Student: The target is a HicB family antitoxin from a type II toxin-antitoxin system of Gammaproteobacteria.

Target sequence: MYDYAIRFEQDDSTPGVAVFCRDLPELNSYGDDKAHAIGEAVDAIESTLSLYVDQRREIPAASQAQPGERVIHLPAVTVAKIALWNEMVRRDMRKADLCRLLGIAQTQGDRLVDFLHNTKMEAMENALSALGLRLSVNIEAA

Starting minibinder: MTPEERERILELIRSLAEAAREEFGLTEEEYEKALKSLRWHIRQGYNSPELIRDGAEVYVRQILRQQRRQQ

Co-folded model of the target and the binder:
Amino acid sequence: MYDYAIRFEQDDSTPGVAVFCRDLPELNSYGDDKAHAIGEAVDAIESTLSLYVDQRREIPAASQAQPGERVIHLPAVTVAKIALWNEMVRRDMRKADLCRLLGIAQTQGDRLVDFLHNTKMEAMENALSALGLRLSVNIEAA
Amino acid sequence: MTPEERERILELIRSLAEAAREEFGLTEEEYEKALKSLRWHIRQGYNSPELIRDGAEVYVRQILRQQRRQQ
Repeated sequence: MYDYAIRFEQDDSTPGVAVFCRDLPELNSYGDDKAHAIGEAVDAIESTLSLYVDQRREIPAASQAQPGERVIHLPAVTVAKIALWNEMVRRDMRKADLCRLLGIAQTQGDRLVDFLHNTKMEAMENALSALGLRLSVNIEAA
Repeated sequence: MTPEERERILELIRSLAEAAREEFGLTEEEYEKALKSLRWHIRQGYNSPELIRDGAEVYVRQILRQQRRQQ
């Protein structure tokens, strides 16, 4: 659903690794090596998603990974934010509308769809519930 | 892509990287990484001016987030 695949590009003339995502063409990241780039991949994805929010765009679902790509597992809170944002976009709902619905301050509402902010899962559950959505959690072997 | 279009995109990439360096105080290493990363967009077919600008913005957001964590 939102397990985005990334791929790496490397030039023998430089020590670093460029990162790309087919589903998020605006994603632009550069790591010291593949391990470092993988360790930074969630941040790269979340920074890209924050751009989509500023542009008021629906966040696309992840495509199936192709050979040579690495699938990145997002934090559950990040997935909840994607769900909340996409539902707001589908309803033509602005952040101010969400704040009025929840009875919360503008800064609290901004944080619910701010991919660069650490938000508690309880806040995400409350916001999604107000839109008639329920979170279901699955635990899988890594 | 024609050679002229490629050169215009490369000029845009240099301009965006320089602006990021000036505005956000990137180190020379960070500036060089930004420049290399944006050049790879051309090689991968992400060569519209809009995608280049958005990619530059995404990179800056990531770097600024990392800087805040180190404080």

All structures and binding effects discussed here are computed, not measured. What does R65P do to the binder?

Tutor: Predicted affinity falls, so the starting design remains the baseline. Arg65, in the binder's third helix, forms salt bridges with target Asp43 and Glu46 and rests against Leu116. Proline keeps no lasting contact, and binder Gln66 loses its hydrogen bond to target Glu40. Since proline lacks the backbone NH that a helix relies on, local distortion may matter more than the lost charge.

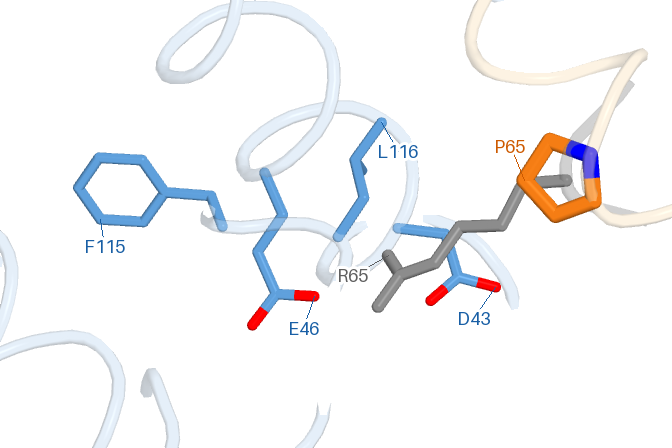
R65P near target Asp43, Glu46 and Leu116, with the old side chain gray, the new one orange and target residues blue. Throughout, dashed lines are the polar contacts of just the one model drawn; some don't hold up in repeat predictions, and the text doesn't count them.

Student: What about V58K, in the same helix?

Tutor: It underperforms badly in silico. Binder Val58 nestles among target Glu26, Ser47, Thr48 and Leu51. The lysine variant cannot be placed reliably, so its contacts are unknown, but a long, charged side chain probably fits poorly in a space suited to compact valine.

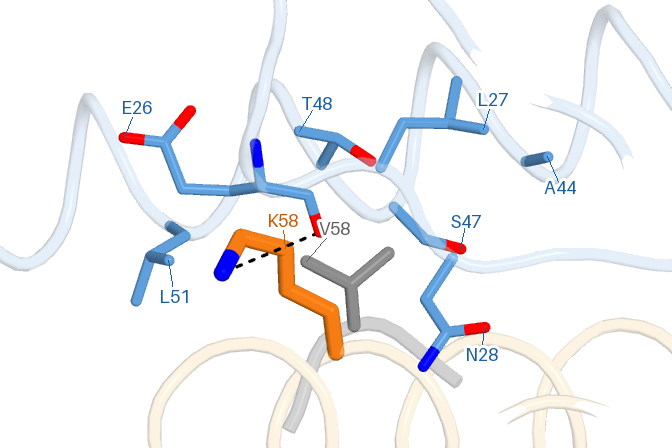
V58K with target Glu26, Ser47, Thr48 and Leu51.

Student: How does L51E fare?

Tutor: It is expected to reduce affinity. The binder's Leu51, also in helix 3, lies against target Pro25 and Glu26. Glutamate still touches the proline but brings a negative charge beside Glu26, which likely turns a useful contact into a repulsive one.

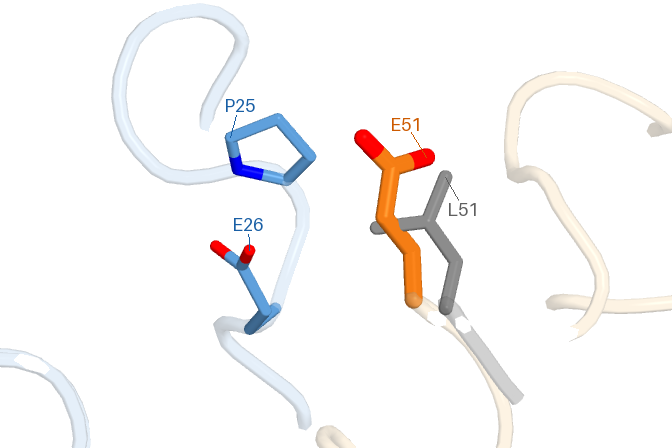
L51E beside target Pro25 and Glu26.

Student: And R61N?

Tutor: Predicted affinity is far lower. From helix 3, binder Arg61 hydrogen-bonds to the backbone and side chain of target Ser50, leans on the target's Leu51 and pairs with its Asp54. The shorter asparagine reaches target Ser47 instead, while binder Glu57 ends up near the like-charged target Asp54. Arginine's reach and charge both seem useful here.

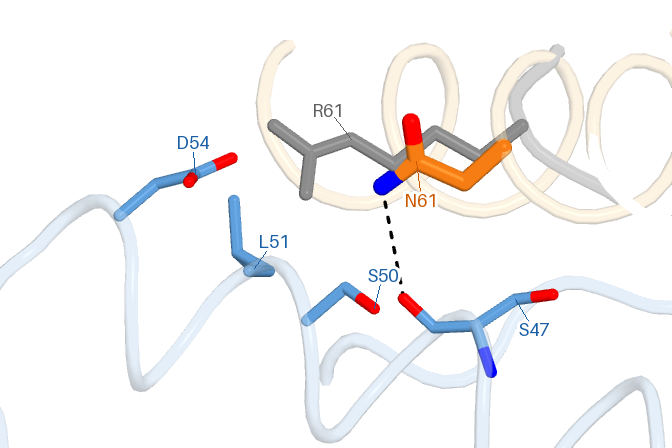
R61N with target Ser47, Ser50, Leu51 and Asp54.

Student: What happens with Y59M?

Tutor: Predicted affinity rises sharply, and this design becomes the baseline. Tyrosine and methionine at this helix 3 position both sit against target Asn28 and Ser29, and binder Gly55 even loses a backbone hydrogen bond to that asparagine. The contacts do not explain the gain, though a slimmer, flexible side chain may settle more easily against the target's strand.

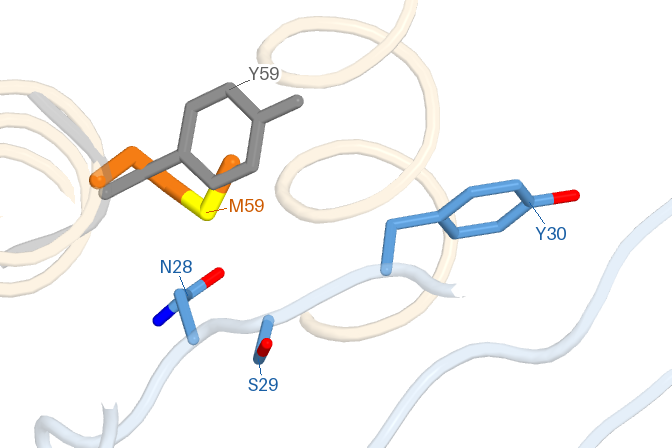
Y59M beside target Asn28, Ser29 and Tyr30.

Student: Suppose W40M, H41K and M59Y come together.

Tutor: That design is inferior by the score, so Met59 stays. In binder helix 2, Met40 keeps tryptophan's contacts with target Glu9, Asp11 and Ala18 but loses Gln10. Binder His41 hydrogen-bonds to target Asn28 and the backbone of Val19 and Leu27, whereas lysine bonds to the backbone of Pro25 and Leu27. The restored Tyr59 touches only target Ser29. Undoing Y59M plausibly contributes, but the individual effects cannot be separated.

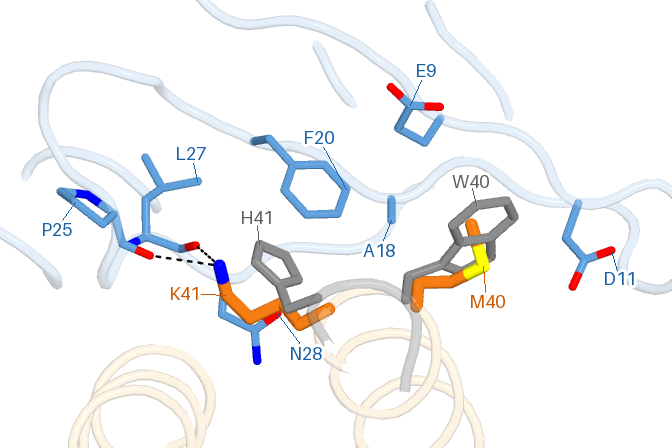
H41K and W40M with target Glu9, Asp11, Phe20, Leu27 and Asn28.

Student: What of W40D, Y46W and R65V?

Tutor: Predicted affinity falls steeply. Binder Asp40 only grazes target Ala18 and Phe20, giving up tryptophan's broad coverage near the acidic Glu9 and Asp11. In the binder's loop, Trp46 trades tyrosine's packing against target Phe20 and Pro25 for contacts with Glu26 and Asn28 and a hydrogen bond to the Pro25 backbone. Binder Val65 touches target Asp43 and Leu116 without salt bridges. An acid facing an acidic patch is suspect, but any of the three could contribute.

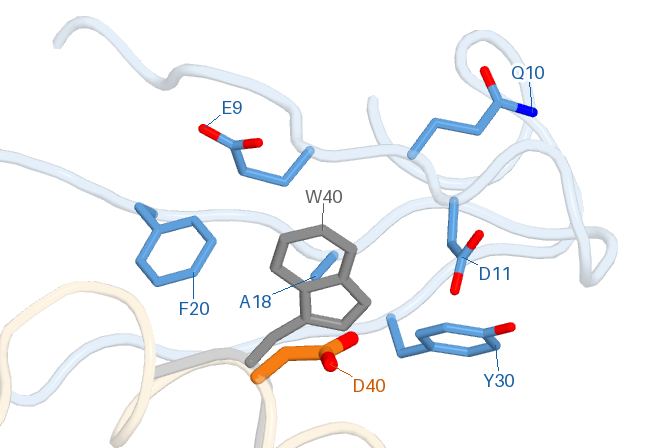
W40D with target Glu9, Asp11, Ala18 and Phe20.

Student: How do E29D, K36A and Q62K do together?

Tutor: They outperform the baseline in silico, and all three are carried forward. In binder helix 2, Asp29 remains near the like-charged target Asp32, and Ala36 touches target Tyr30 as lysine does. In helix 3, Lys62 loses glutamine's bond to the target Asn28 backbone, keeps Ser29 and Ala44, and adds contacts with Asp43 and Ser47 and a salt bridge to Glu40. Binder Gln66 also gains a hydrogen bond to target Asp43. A positive charge should suit this acidic target helix, although no mutation is isolated.

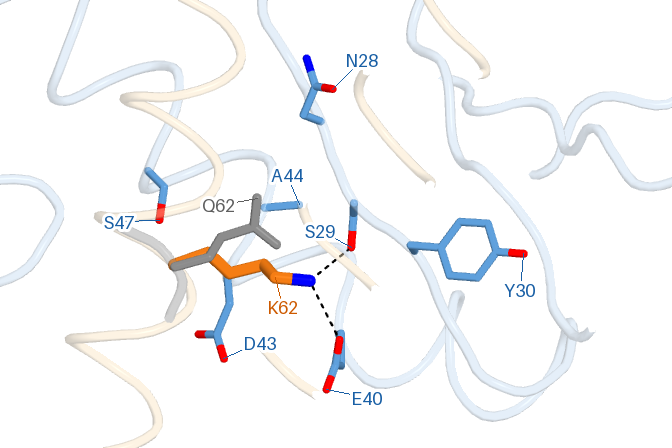
Q62K with target Ser29, Glu40, Asp43, Ala44 and Ser47.

Student: And L38Q with D54H and K62H?

Tutor: Predicted affinity is lower. Binder residue 38 only brushes target Asn28 either way. Binder His54 keeps aspartate's contacts with target Glu26, Leu51 and Gln55 and removes a like-charge pairing. Binder His62 hydrogen-bonds to target Ser29 and Asp43 but lacks the salt bridge to Glu40. That loss may be costly, or a polar residue at 38 may unsettle the binder's own packing.

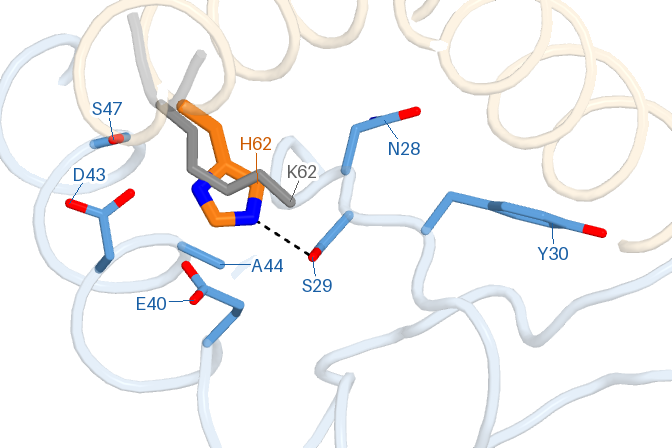
K62H with target Ser29, Glu40, Asp43 and Ala44.

Student: What does I42L do?

Tutor: It is superior by the score and joins the baseline. Neither isoleucine nor leucine at this helix 2 position makes a persistent contact with the target, so the interface offers no explanation. Leucine generally favors helices more than isoleucine does, and it may support the segment carrying binder Trp40 and His41.

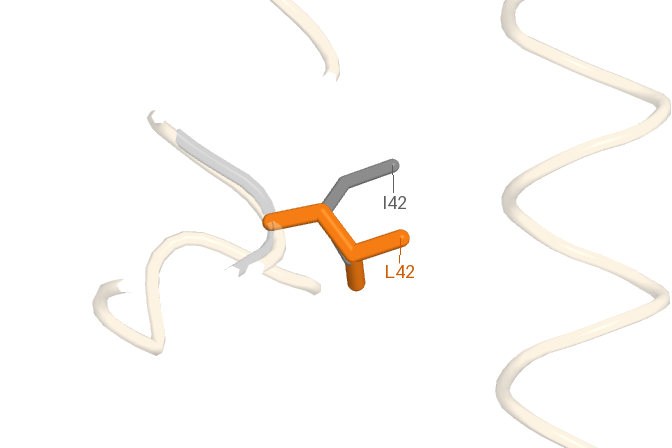
I42L, with no target residue close enough to be drawn.

Student: How about L38F?

Tutor: This design underperforms in silico. Phenylalanine, like leucine, hardly reaches target Asn28, but contacts shift elsewhere. Binder Ala36, Val58 and Met59 lose touch with target Tyr30, Leu27 and Ser29, respectively, while binder Glu30 bonds to target Tyr30 and approaches the like-charged Asp32. The larger ring may disturb how the binder's helices sit together.

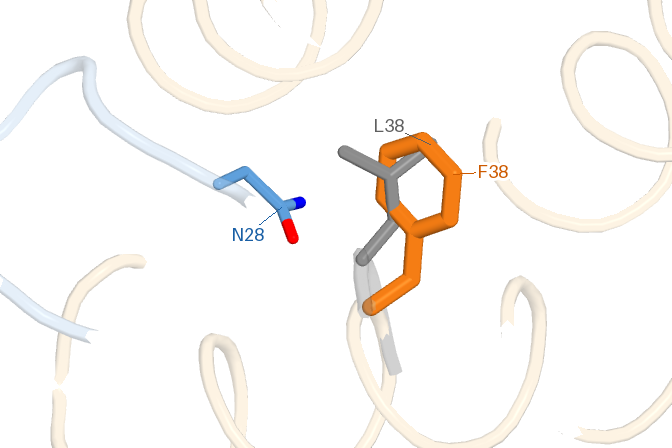
L38F near target Asn28.

Student: And a phenylalanine two positions earlier, A36F?

Tutor: Predicted affinity is about the same, so Ala36 stays. Alanine touches only target Tyr30, whereas the ring also reaches Thr14 and Pro15 in a target loop. The added contact brings no evident benefit.

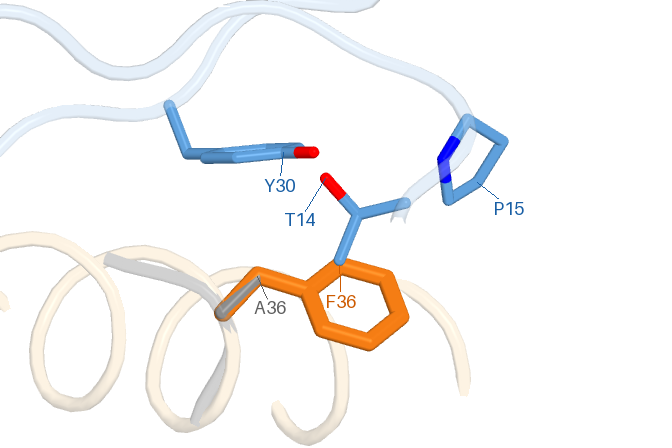
A36F with target Thr14, Pro15 and Tyr30.

Student: What comes of H41L, K62Y and R69L?

Tutor: They are expected to reduce affinity greatly. Binder Leu41 retains contact with target Phe20 but none of histidine's hydrogen bonds. Binder Tyr62 replaces the salt bridge to target Glu40 with a hydrogen bond, and binder Leu69, late in helix 3, scarcely meets target Asp43, with which arginine pairs. The combined loss of polar interactions is a likely cause, though each mutation's share is unknown.

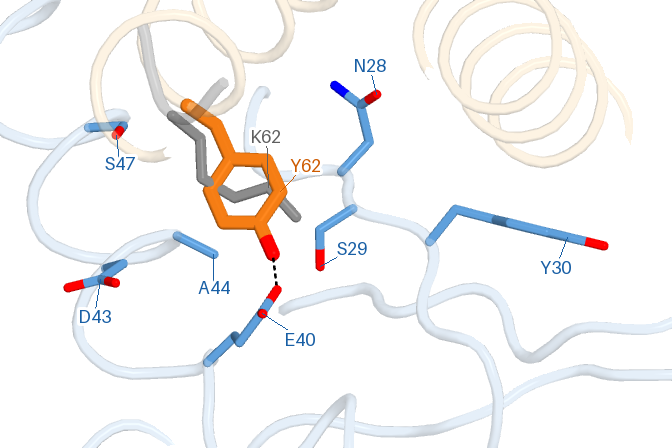
K62Y with target Ser29, Glu40, Asp43 and Ala44.

Student: How does Q44E compare?

Tutor: It is roughly level by the score and is not kept. Binder Gln44, in helix 2, hydrogen-bonds to target Arg7 and lies against Glu9 and Phe20. Glutamate makes a salt bridge with that arginine but also sits beside the negative Glu9, so attraction and repulsion may cancel.

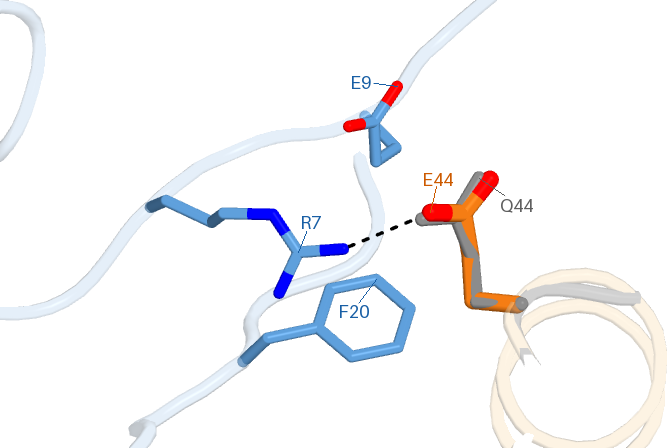
Q44E with target Arg7, Glu9 and Phe20.

Student: What about R65N?

Tutor: Predicted affinity hardly moves, and the baseline keeps Arg65. Asparagine holds the contact with target Leu116 while losing the salt bridges to Asp43 and Glu46. Those bridges therefore seem dispensable, which supports the idea that R65P suffers from proline's effect on the helix.

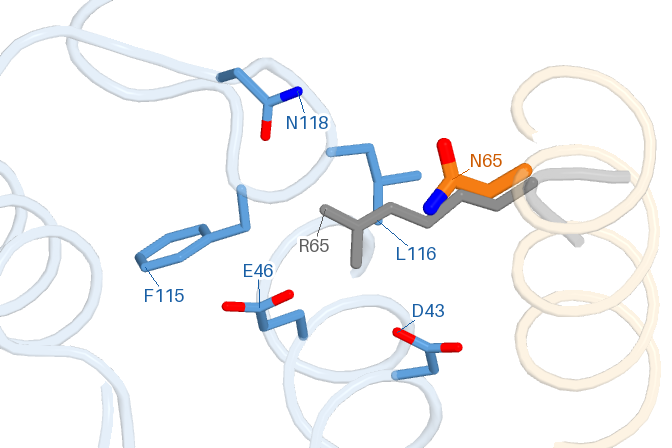
R65N with target Asp43, Glu46 and Leu116.

Student: And W40L?

Tutor: It performs about equally in silico, so Trp40 remains. Tryptophan spans target Glu9, Gln10, Asp11, Ala18 and Tyr30 in this baseline. Leucine covers Gln10, Asp11 and Ala18, and binder Gln44 loses its hydrogen bond to target Arg7. A smaller hydrophobic side chain apparently suffices.

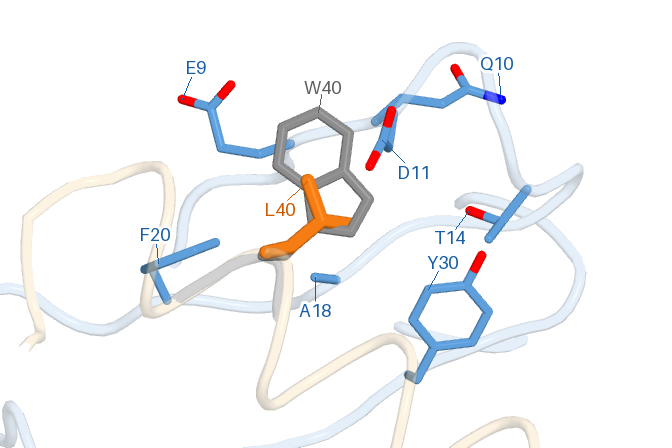
W40L with target Glu9, Gln10, Asp11, Ala18 and Tyr30.

Student: What is the effect of V58T?

Tutor: Predicted affinity is essentially unchanged, and Val58 is retained. Threonine still fits against target Glu26, Thr48 and Leu51, losing Leu27 and Ser47 but hydrogen-bonding to the Glu26 backbone. It has nearly valine's shape, so the contrast with lysine suggests that this site accepts some polarity if the side chain is small and uncharged.

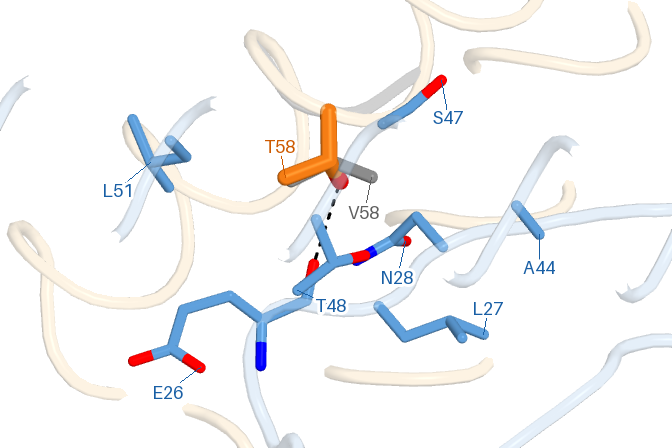
V58T with target Glu26, Leu27, Ser47, Thr48 and Leu51.

Student: How does W40I fare?

Tutor: By the score it is comparable to the baseline, which stands. Isoleucine keeps target Asp11 and Ala18, gives up Glu9, Gln10 and Tyr30, and picks up Phe20. Binder Gln44 again loses its bond to target Arg7. As with leucine, nonpolar cover around target Ala18 seems enough.

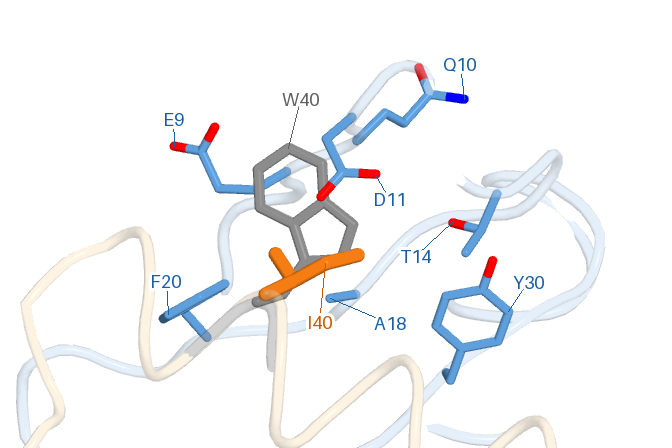
W40I with target Asp11, Ala18 and Phe20.

Student: Which design is best overall?

Tutor: The one carrying E29D, K36A, I42L, Y59M and Q62K. Its predicted affinity is far higher than the starting design's, and its interface is modelled with confidence.

Final sequence: MTPEERERILELIRSLAEAAREEFGLTEDEYEKALASLRWHLRQGYNSPELIRDGAEVMVRKILRQQRRQQ

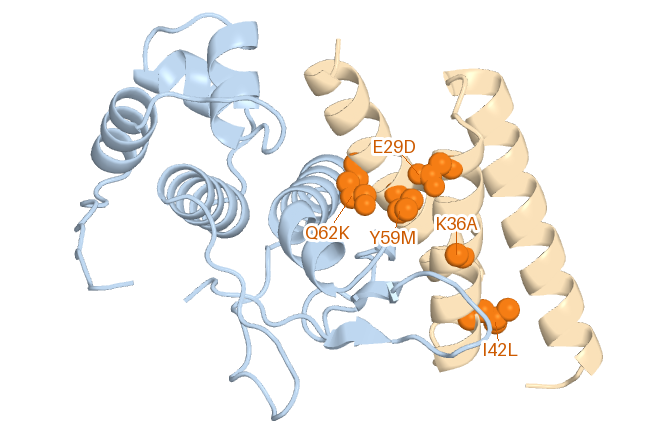
The whole final complex, with the target pale blue, the binder pale orange and side chains that differ from the start as orange spheres.

Student: So what does this target want from a binder?

Tutor: Along binder helix 3, the predictions favor a compact, uncharged residue at 58, methionine over tyrosine at 59, and arginine at 61 to reach target Ser50 and Asp54. Leucine suits binder position 51, against target Pro25. Lysine at 62, facing target Glu40, also looks favorable, though that evidence comes only from combined mutations.

In helix 2, they favor leucine at 38 and 42, probably for the binder's own structure, and accept tryptophan, leucine or isoleucine at 40. Binder His41, with its hydrogen bonds to the target's backbone and Asn28, seems worth keeping, again on combined evidence.

They argue against proline at 65, lysine at 58, an aromatic ring at 38, and acids facing the target's acidic patches, as at binder position 51 and possibly 40. Extra contact at 36 and salt bridges at 44 or 65 make little predicted difference.